Engineer: The target is the putative ribosomally synthesized peptide with SipW-like signal peptide from Antricoccus suffuscus.

Target sequence: MCAALGLVGYATSAAFTDAGSVGASFVSGKLDLSVSDGTTPGQGAPTPYPFNALTVDGMYPGGPASYAELRLVNSGTLPLTVTTIGSSAATAGSSTTAQADALGTAVRLRFVTLGPSDVCNANFMDVVNGSGTGSPIPTTVNVSAQQGATLGAGANWRLCFKLAIPADTVPPAAAQGASMRVMLAVDARQVQP

Starting minibinder: GRSVIVEEVPPVPDVPPTLVNDPEDLAALAARAAARADGDEEYYYLIPDEDGNAVNYRIRVRN

The predicted pose of the binder on its target:
């Protein structure tokens, strides 16, 4: 007497949405954000980008500024909105975390949107677009959907960055001779249809 | 002379604002708009407040 083997319909088909994966691609001196086919709701690239084009070695109060362009590129297939742009300091060279953090408090990071014909340089940042110094590192700016840029597939948002230590700055002692790497964390979310 | 009106406005759907991350730039941007405008012009900026929340501004130059 054989018992009939019924197929156990244990379908472990989790409807596998590819929800765990939103890739961001970063190009040297440029930030490319990609949002895979709706698998990660409203998320940009959470991985901090090492913004090495901004030179931080040898900076001193009133010294030369460093300027660099970064592009936030929607390399995905769905529209997205950038929600936050955050800066942080990472260790560089032989500096400790305390030294990198101290240098971050002394520097000022400024960034301004570049239009299609603008060039990221001292004239653009210091003459055309005011004379502000920016914010210390770390700082996060919330540019939410009500007040931020929406990027269609393949569109980009160009930003000019300026890094300097203002002339009237008295840096912490730990910042003396310190190095750091500027890290940028850019978050975005998918635009709902 | 010219007048410059700076006002907080809702986002304008088809006019992407220029992001400027330093609120102390607002006065300089207004002064620069007054100096460079040729007639009546409008400029739109997205500038964070003290809490880091970006605010939409319209700078209007009136003759």
């Amino acid at each position: 007497m054989c018992a009939a083997l019924g197929l156990v319909g244990y379908a472990t088909s989790a409807a596998f949405t590819d929800a765990g994966s939103v890739g961001a691609s970063f190009v040297s001196g440029k930030l490319d954000l990609s949002v895979s086919d709706g698998t990660t709701p409203g998320q940009g690239a959470p991985t901090p980008y090492p913004f090495n084009a901004l030179t931080v070695d040898g900076m001193y109060p009133g010294g030369p500024a460093s300027y660099a362009e970064l592009r936030l590129v929607n390399s995905g297939t769905l529209p997205l909105t950038v929600t936050t742009i955050g800066s942080s300091a990472a260790t560089a060279g032989s500096s400790t975390t305390a030294q990198a953090d101290a240098l971050g408090t002394a520097v000022r990071l400024r960034f301004v949107t570049l239009g299609p014909s603008d060039v990221c340089n001292a004239n653009f940042m210091d003459v055309v677009n005011g004379s502000g110094t920016g914010s210390p590192i770390p700082t996060t700016v919330n540019v939410s959907a009500q007040q931020g840029a929406t990027l269609g597939a393949g569109a980009n948002w160009r930003l000019c960055f300026k890094l300097a230590i203002p002339a009237d700055t008295v840096p912490p002692a730990a910042a003396q001779g310190a190095s750091m790497r500027v890290m940028l964390a850019v978050d975005a979310r998918q635009v709902q249809p | 002379g010219r007048s410059v009106i700076v006002e907080e406005v809702p986002p304008v759907p088809d006019v992407p604002p220029t992001l400027v991350n330093d609120p102390e730039d607002l006065a300089a941007l207004a002064a620069r708009a007054a100096a460079r405008a040729d007639g009546d012009e409008e400029y739109y900026y997205l500038i964070p407040d003290e809490d880091g929340n970006a605010v939409n501004y319209r700078i209007r130059v009136r003759n």

Analyst: All the structures and binding outcomes we discuss are computed, not measured.

Engineer: In round one, binder Asn56, on strand 3, grazes target Gln146 and Gln147. Briefly, what does Asn56Asp do to binding?

Analyst: It impairs predicted binding, and no reliable bound arrangement emerges. A negative charge may suit this spot less than a neutral amide.

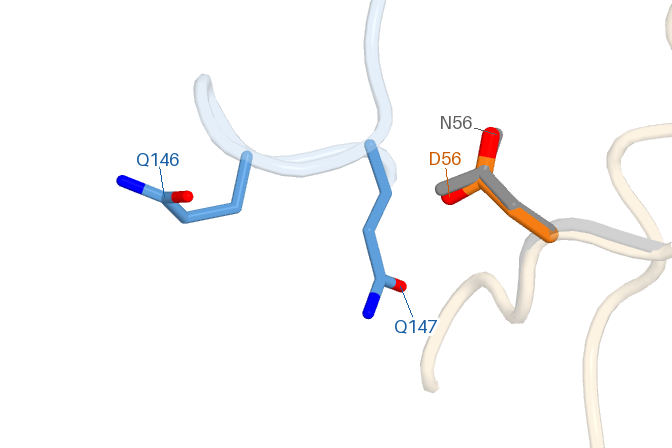
Asn56Asp laid onto the earlier pose near target Gln146 and Gln147, with the old side chain gray, the new one orange and target residues blue. Only one of the repeated predictions is pictured each time, with dashes for its possible hydrogen bonds; the text goes by what most predictions agree on, which may be fewer bonds.

Engineer: Binder Asp25, in helix 1, forms a salt bridge with target Arg110 and hydrogen-bonds to the backbone of target Gly132. Could Asp25His cost the binder some grip?

Analyst: Yes, the predicted grip loosens, and the binder's placement becomes uncertain. Histidine has no negative charge, so it probably forfeits the salt bridge.

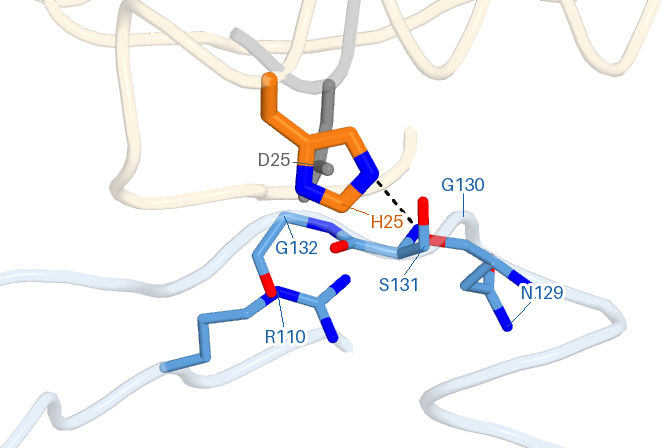
Asp25His with target Arg110 and Asn129 through Gly132.

Engineer: Consider Arg36Gln, at a helix 1 residue that brushes target Val128. Does it raise, lower or preserve binding?

Analyst: It lowers predicted binding, leaving no dependable pose. So faint an original contact does not explain the loss.

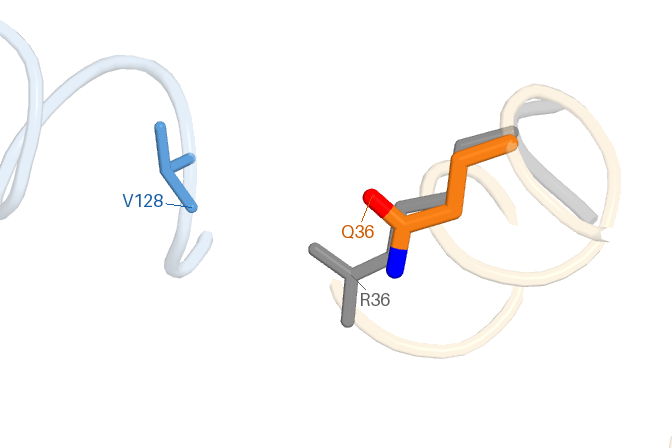
Arg36Gln laid onto the earlier pose beside target Val128.

Engineer: Binder Ala28, also in helix 1, lightly touches target Gly130 and Ser131. Is Ala28Asn favourable or unfavourable?

Analyst: Favourable in the prediction, so this becomes the running best. The asparagine only skims target Ser131 and Gly132. Its amide may suit this polar loop better than a methyl group does.

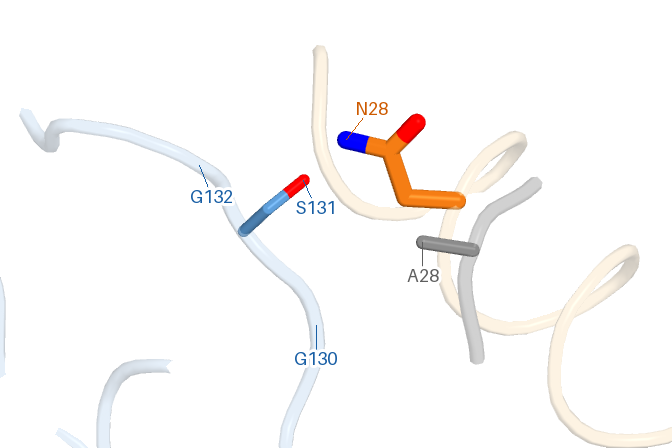
Ala28Asn with target Gly130, Ser131 and Gly132.

Engineer: With Ala28Asn carried forward, does Pro17Ala hurt binding? That binder loop proline just reaches target Thr113 and Gly148.

Analyst: Yes, it hurts predicted binding badly, and the complex becomes uncertain. The light contacts explain little, but proline's rigidity may hold the binder's loop in shape.

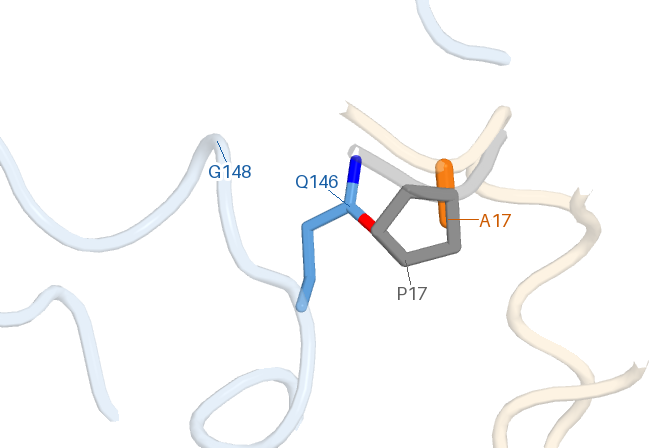
Pro17Ala with target Gln146 and Gly148.

Engineer: Further along that loop, binder Val20 rests against target Val112. In brief, what does Val20Phe do?

Analyst: It greatly impairs predicted binding. No trustworthy pose shows where the ring goes, so the contacts cannot say why this design takes it poorly.

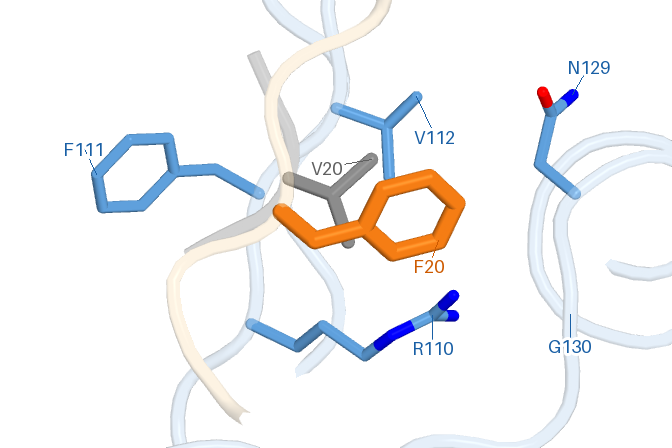
Val20Phe with target Arg110, Phe111, Val112, Asn129 and Gly130.

Engineer: Binder Leu46, on strand 2, lies against target Val143 and Gln146. Could Leu46Gln weaken the grip?

Analyst: Yes, the modelled grip loosens sharply, with no clear docking position. A polar amide is probably a poor substitute for leucine against the target's valine.

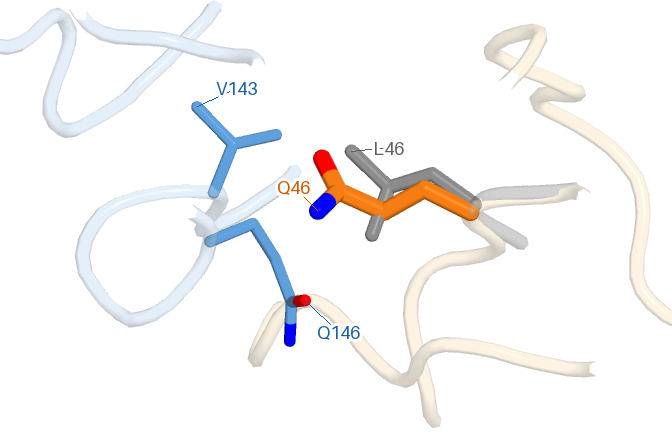
Leu46Gln laid onto the earlier pose near target Val143 and Gln146.

Engineer: Consider Ala54Leu, on strand 3. The alanine nestles against target Val143, and its backbone hydrogen-bonds to target Gln146 and the backbone of target Asn142. Does binding rise, fall or hold?

Analyst: Predicted binding falls steeply, and the binder cannot be placed reliably. A larger side chain may push those hydrogen-bonding partners apart.

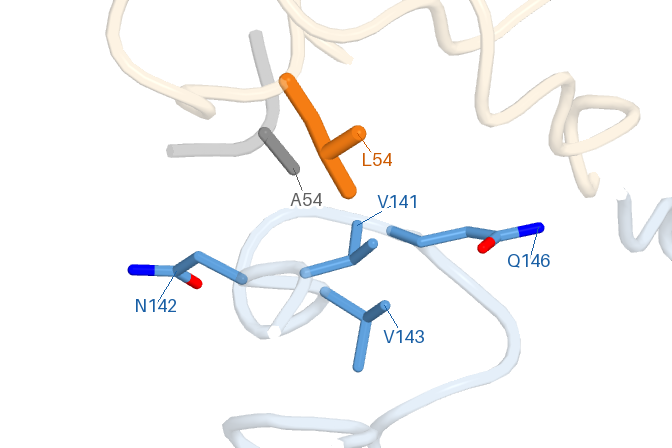
Ala54Leu with target Val141, Asn142, Val143 and Gln146.

Engineer: Binder loop residue Asp22 sits against target Gly134 and hydrogen-bonds to the target backbone at Thr133 and Gly134. Is Asp22Asn favourable or unfavourable?

Analyst: Strongly unfavourable, as computed, with no settled pose. Both aspartate oxygens can accept hydrogen bonds from backbone NH groups, so replacing one with a donor may spoil the fit.

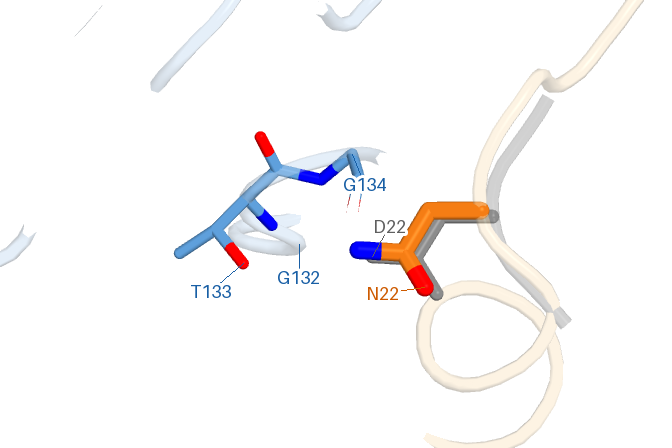
Asp22Asn laid onto the earlier pose near target Gly132, Thr133 and Gly134.

Engineer: Binder Arg36 still only brushes target Val128. Does Arg36Tyr hurt binding?

Analyst: Yes, predicted binding suffers greatly, and the arrangement is unresolved. Glutamine and tyrosine both remove a positive charge, which may matter, though no contact shows why.

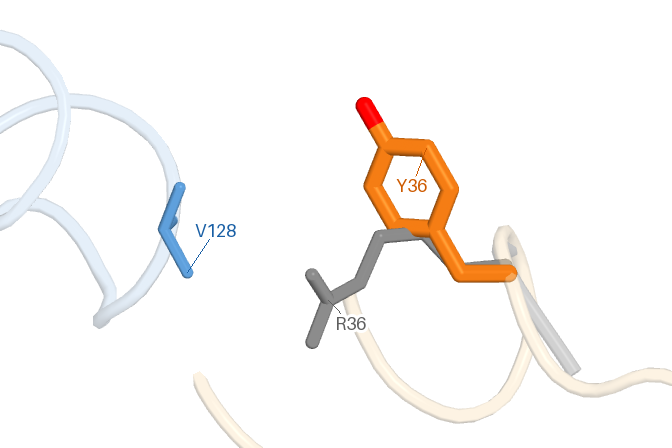
Arg36Tyr laid onto the earlier pose beside target Val128.

Engineer: Back to binder Ala54, held against target Asn142, Val143 and Gln146. Briefly, how does Ala54Lys affect binding?

Analyst: It severely impairs modelled binding and yields no credible complex. Like leucine, lysine may be too large, and it also brings charge beside a valine.

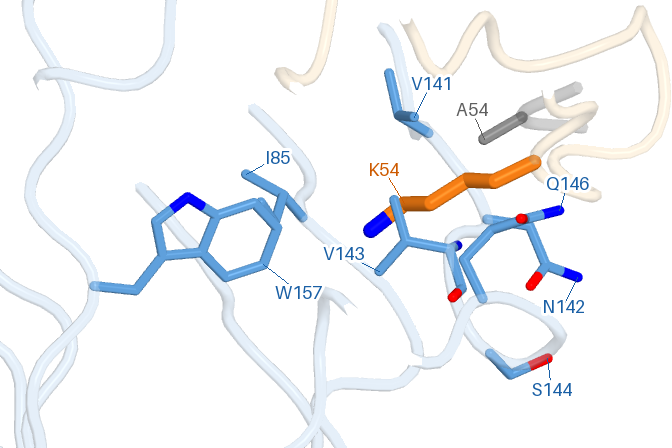
Ala54Lys laid onto the earlier pose near target Ile85, Val141 through Ser144, Gln146 and Trp157.

Engineer: In the running best, binder Arg32 in helix 1 leans on target Val127 and hydrogen-bonds to its backbone. Could Arg32Phe cost some grip?

Analyst: Yes, the predicted grip loosens a great deal, leaving the pose in doubt. A likely cause is that a phenyl ring cannot donate that hydrogen bond.

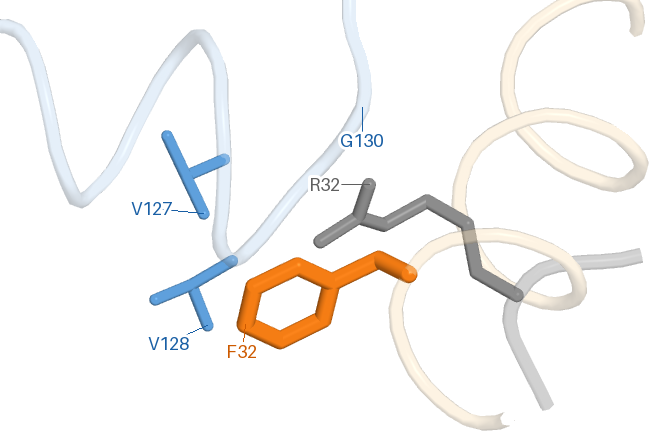
Arg32Phe with target Val127, Val128 and Gly130.

Engineer: Consider Ala54Arg, again replacing the alanine beside target Asn142, Val143 and Gln146. Does it raise, lower or preserve binding?

Analyst: It lowers computed binding sharply, with no convincing placement. Leucine, lysine and arginine all lose here, which suggests size matters more than charge.

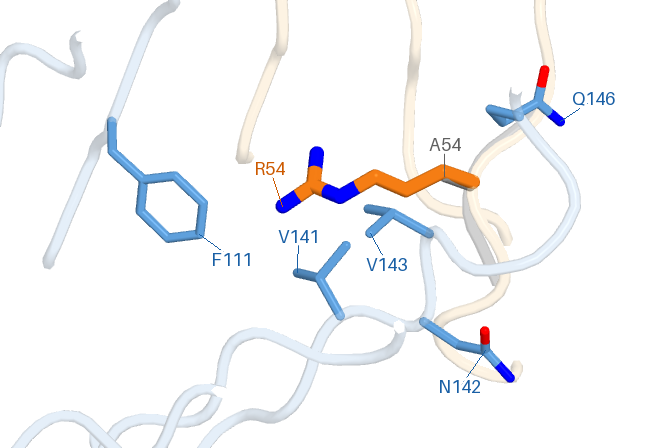
Ala54Arg laid onto the earlier pose near target Phe111, Val141 through Val143 and Gln146.

Engineer: This round pairs Pro13Ala with Gly52Met. The loop proline grazes target Gln147, while the strand 3 glycine shares a backbone-to-backbone hydrogen bond with target Asn142. Is the pair favourable or unfavourable?

Analyst: Strongly favourable in the prediction, and both mutations enter the running best. Binder Ala13 has no steady target contact. Binder Met52 keeps the backbone bond and settles against target Thr139 and Val141, while binder Pro11 gains contact with target Gln146. Methionine plausibly helps by covering nonpolar surface, but neither mutation appears alone, so the credit cannot be assigned.

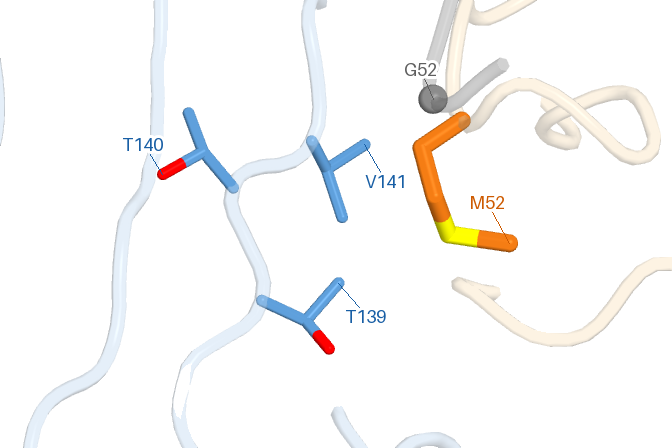
Gly52Met with target Thr139, Thr140 and Val141.

Engineer: On this new running best, binder Val20 still rests against target Val112. Does Val20Phe hurt binding here?

Analyst: No, it helps predicted binding and is carried forward. The ring meets target Val112 and Asn129. Binder Arg32 gains a hydrogen bond to target Asn129 but stops leaning on target Val128. Binder Leu29 loses contact with target Asn129, and binder Asp25 loses a hydrogen bond to the backbone of target Ser131.

The same mutation loses heavily without Pro13Ala and Gly52Met. Perhaps that pair anchors the binder well enough for this region to rearrange around the ring.

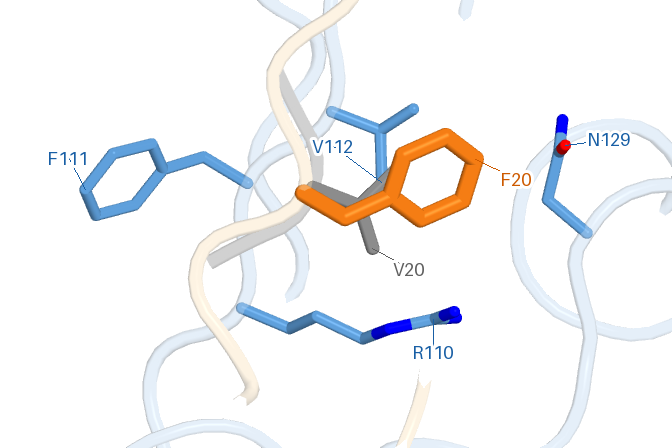
Val20Phe with target Arg110, Phe111, Val112 and Asn129.

Engineer: Binder Asp25 pairs with target Arg110 and bonds to the target backbone at Gly132. Binder Met52 covers target Thr139 and Val141 and bonds to target Asn142. Briefly, what do Asp25Val and Met52Asp do together?

Analyst: They greatly impair predicted binding, and no reliable pose remains. One removes the salt bridge's acid and the other puts charge against a nonpolar patch, so either or both could be responsible.

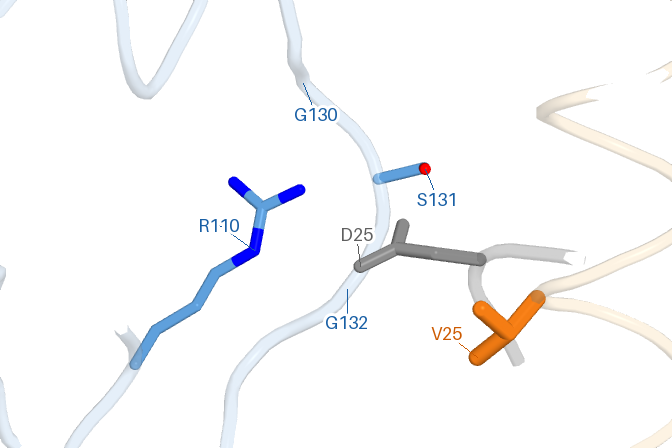
Asp25Val laid onto the earlier pose near target Arg110 and Gly130 through Gly132.

Engineer: Binder Arg32 now hydrogen-bonds to target Asn129 and the backbone of target Val128. Could Arg32Tyr loosen the grip?

Analyst: Yes, the expected grip is far weaker, and the docking is uncertain. Like phenylalanine, tyrosine probably cannot reproduce arginine's flexible reach and multiple hydrogen-bond donors.

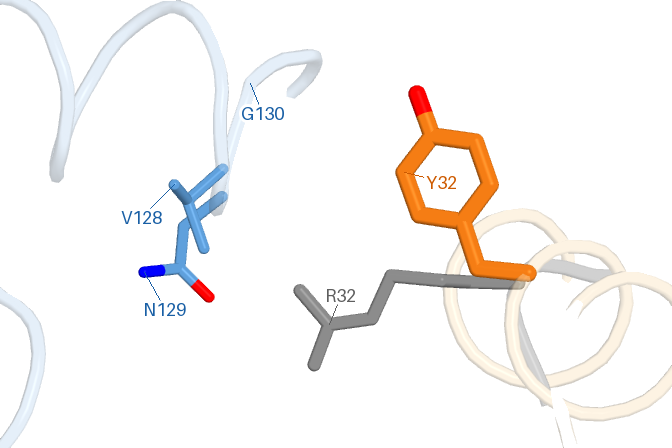
Arg32Tyr laid onto the earlier pose near target Val128, Asn129 and Gly130.

Engineer: Which design is best overall?

Analyst: The one carrying Pro13Ala, Val20Phe, Ala28Asn and Gly52Met. It is predicted to bind far better than the start, with a confidently modelled interface.

Its sequence: GRSVIVEEVPPVADVPPTLFNDPEDLANLAARAAARADGDEEYYYLIPDEDMNAVNYRIRVRN

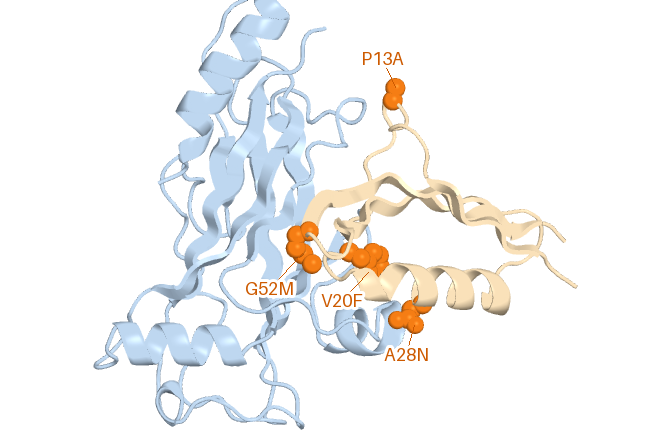
The final complex, with the target pale blue, the binder pale orange and side chains that differ from the start as orange spheres.

Engineer: What does this target want from a binder?

Analyst: The predictions favour backbone pairing with two target strands, flanked by nonpolar side chains. On one side, binder Leu19 and Asn21 pair with target Thr113 and Phe111. The leucine covers target Phe111 and Trp157, and binder Phe20 covers target Val112, although that ring helps only in the design carrying Ala13 and Met52. On the other side, binder Met52 and a small Ala54 pair with target Asn142. Together with binder Leu46 and Pro48, they cover target Thr139, Val141 and Val143.

Polar groups complete the modelled interface. Binder Asp25 offers an acid to target Arg110, and binder Asp22 meets the target backbone at Thr133 and Gly134. Binder Arg32 hydrogen-bonds to target Val128 and Asn129. In the final model, the amides of binder Asn28 and Asn56 bond to target Ser131 and Ala145, respectively.

The predictions disfavour bulk at binder position 54, a polar amide at 46, aromatic rings at 32, an acid at 56 and loss of the acids at 22 and 25. They also favour keeping binder Pro17 and Arg36, however slight their starting contacts look.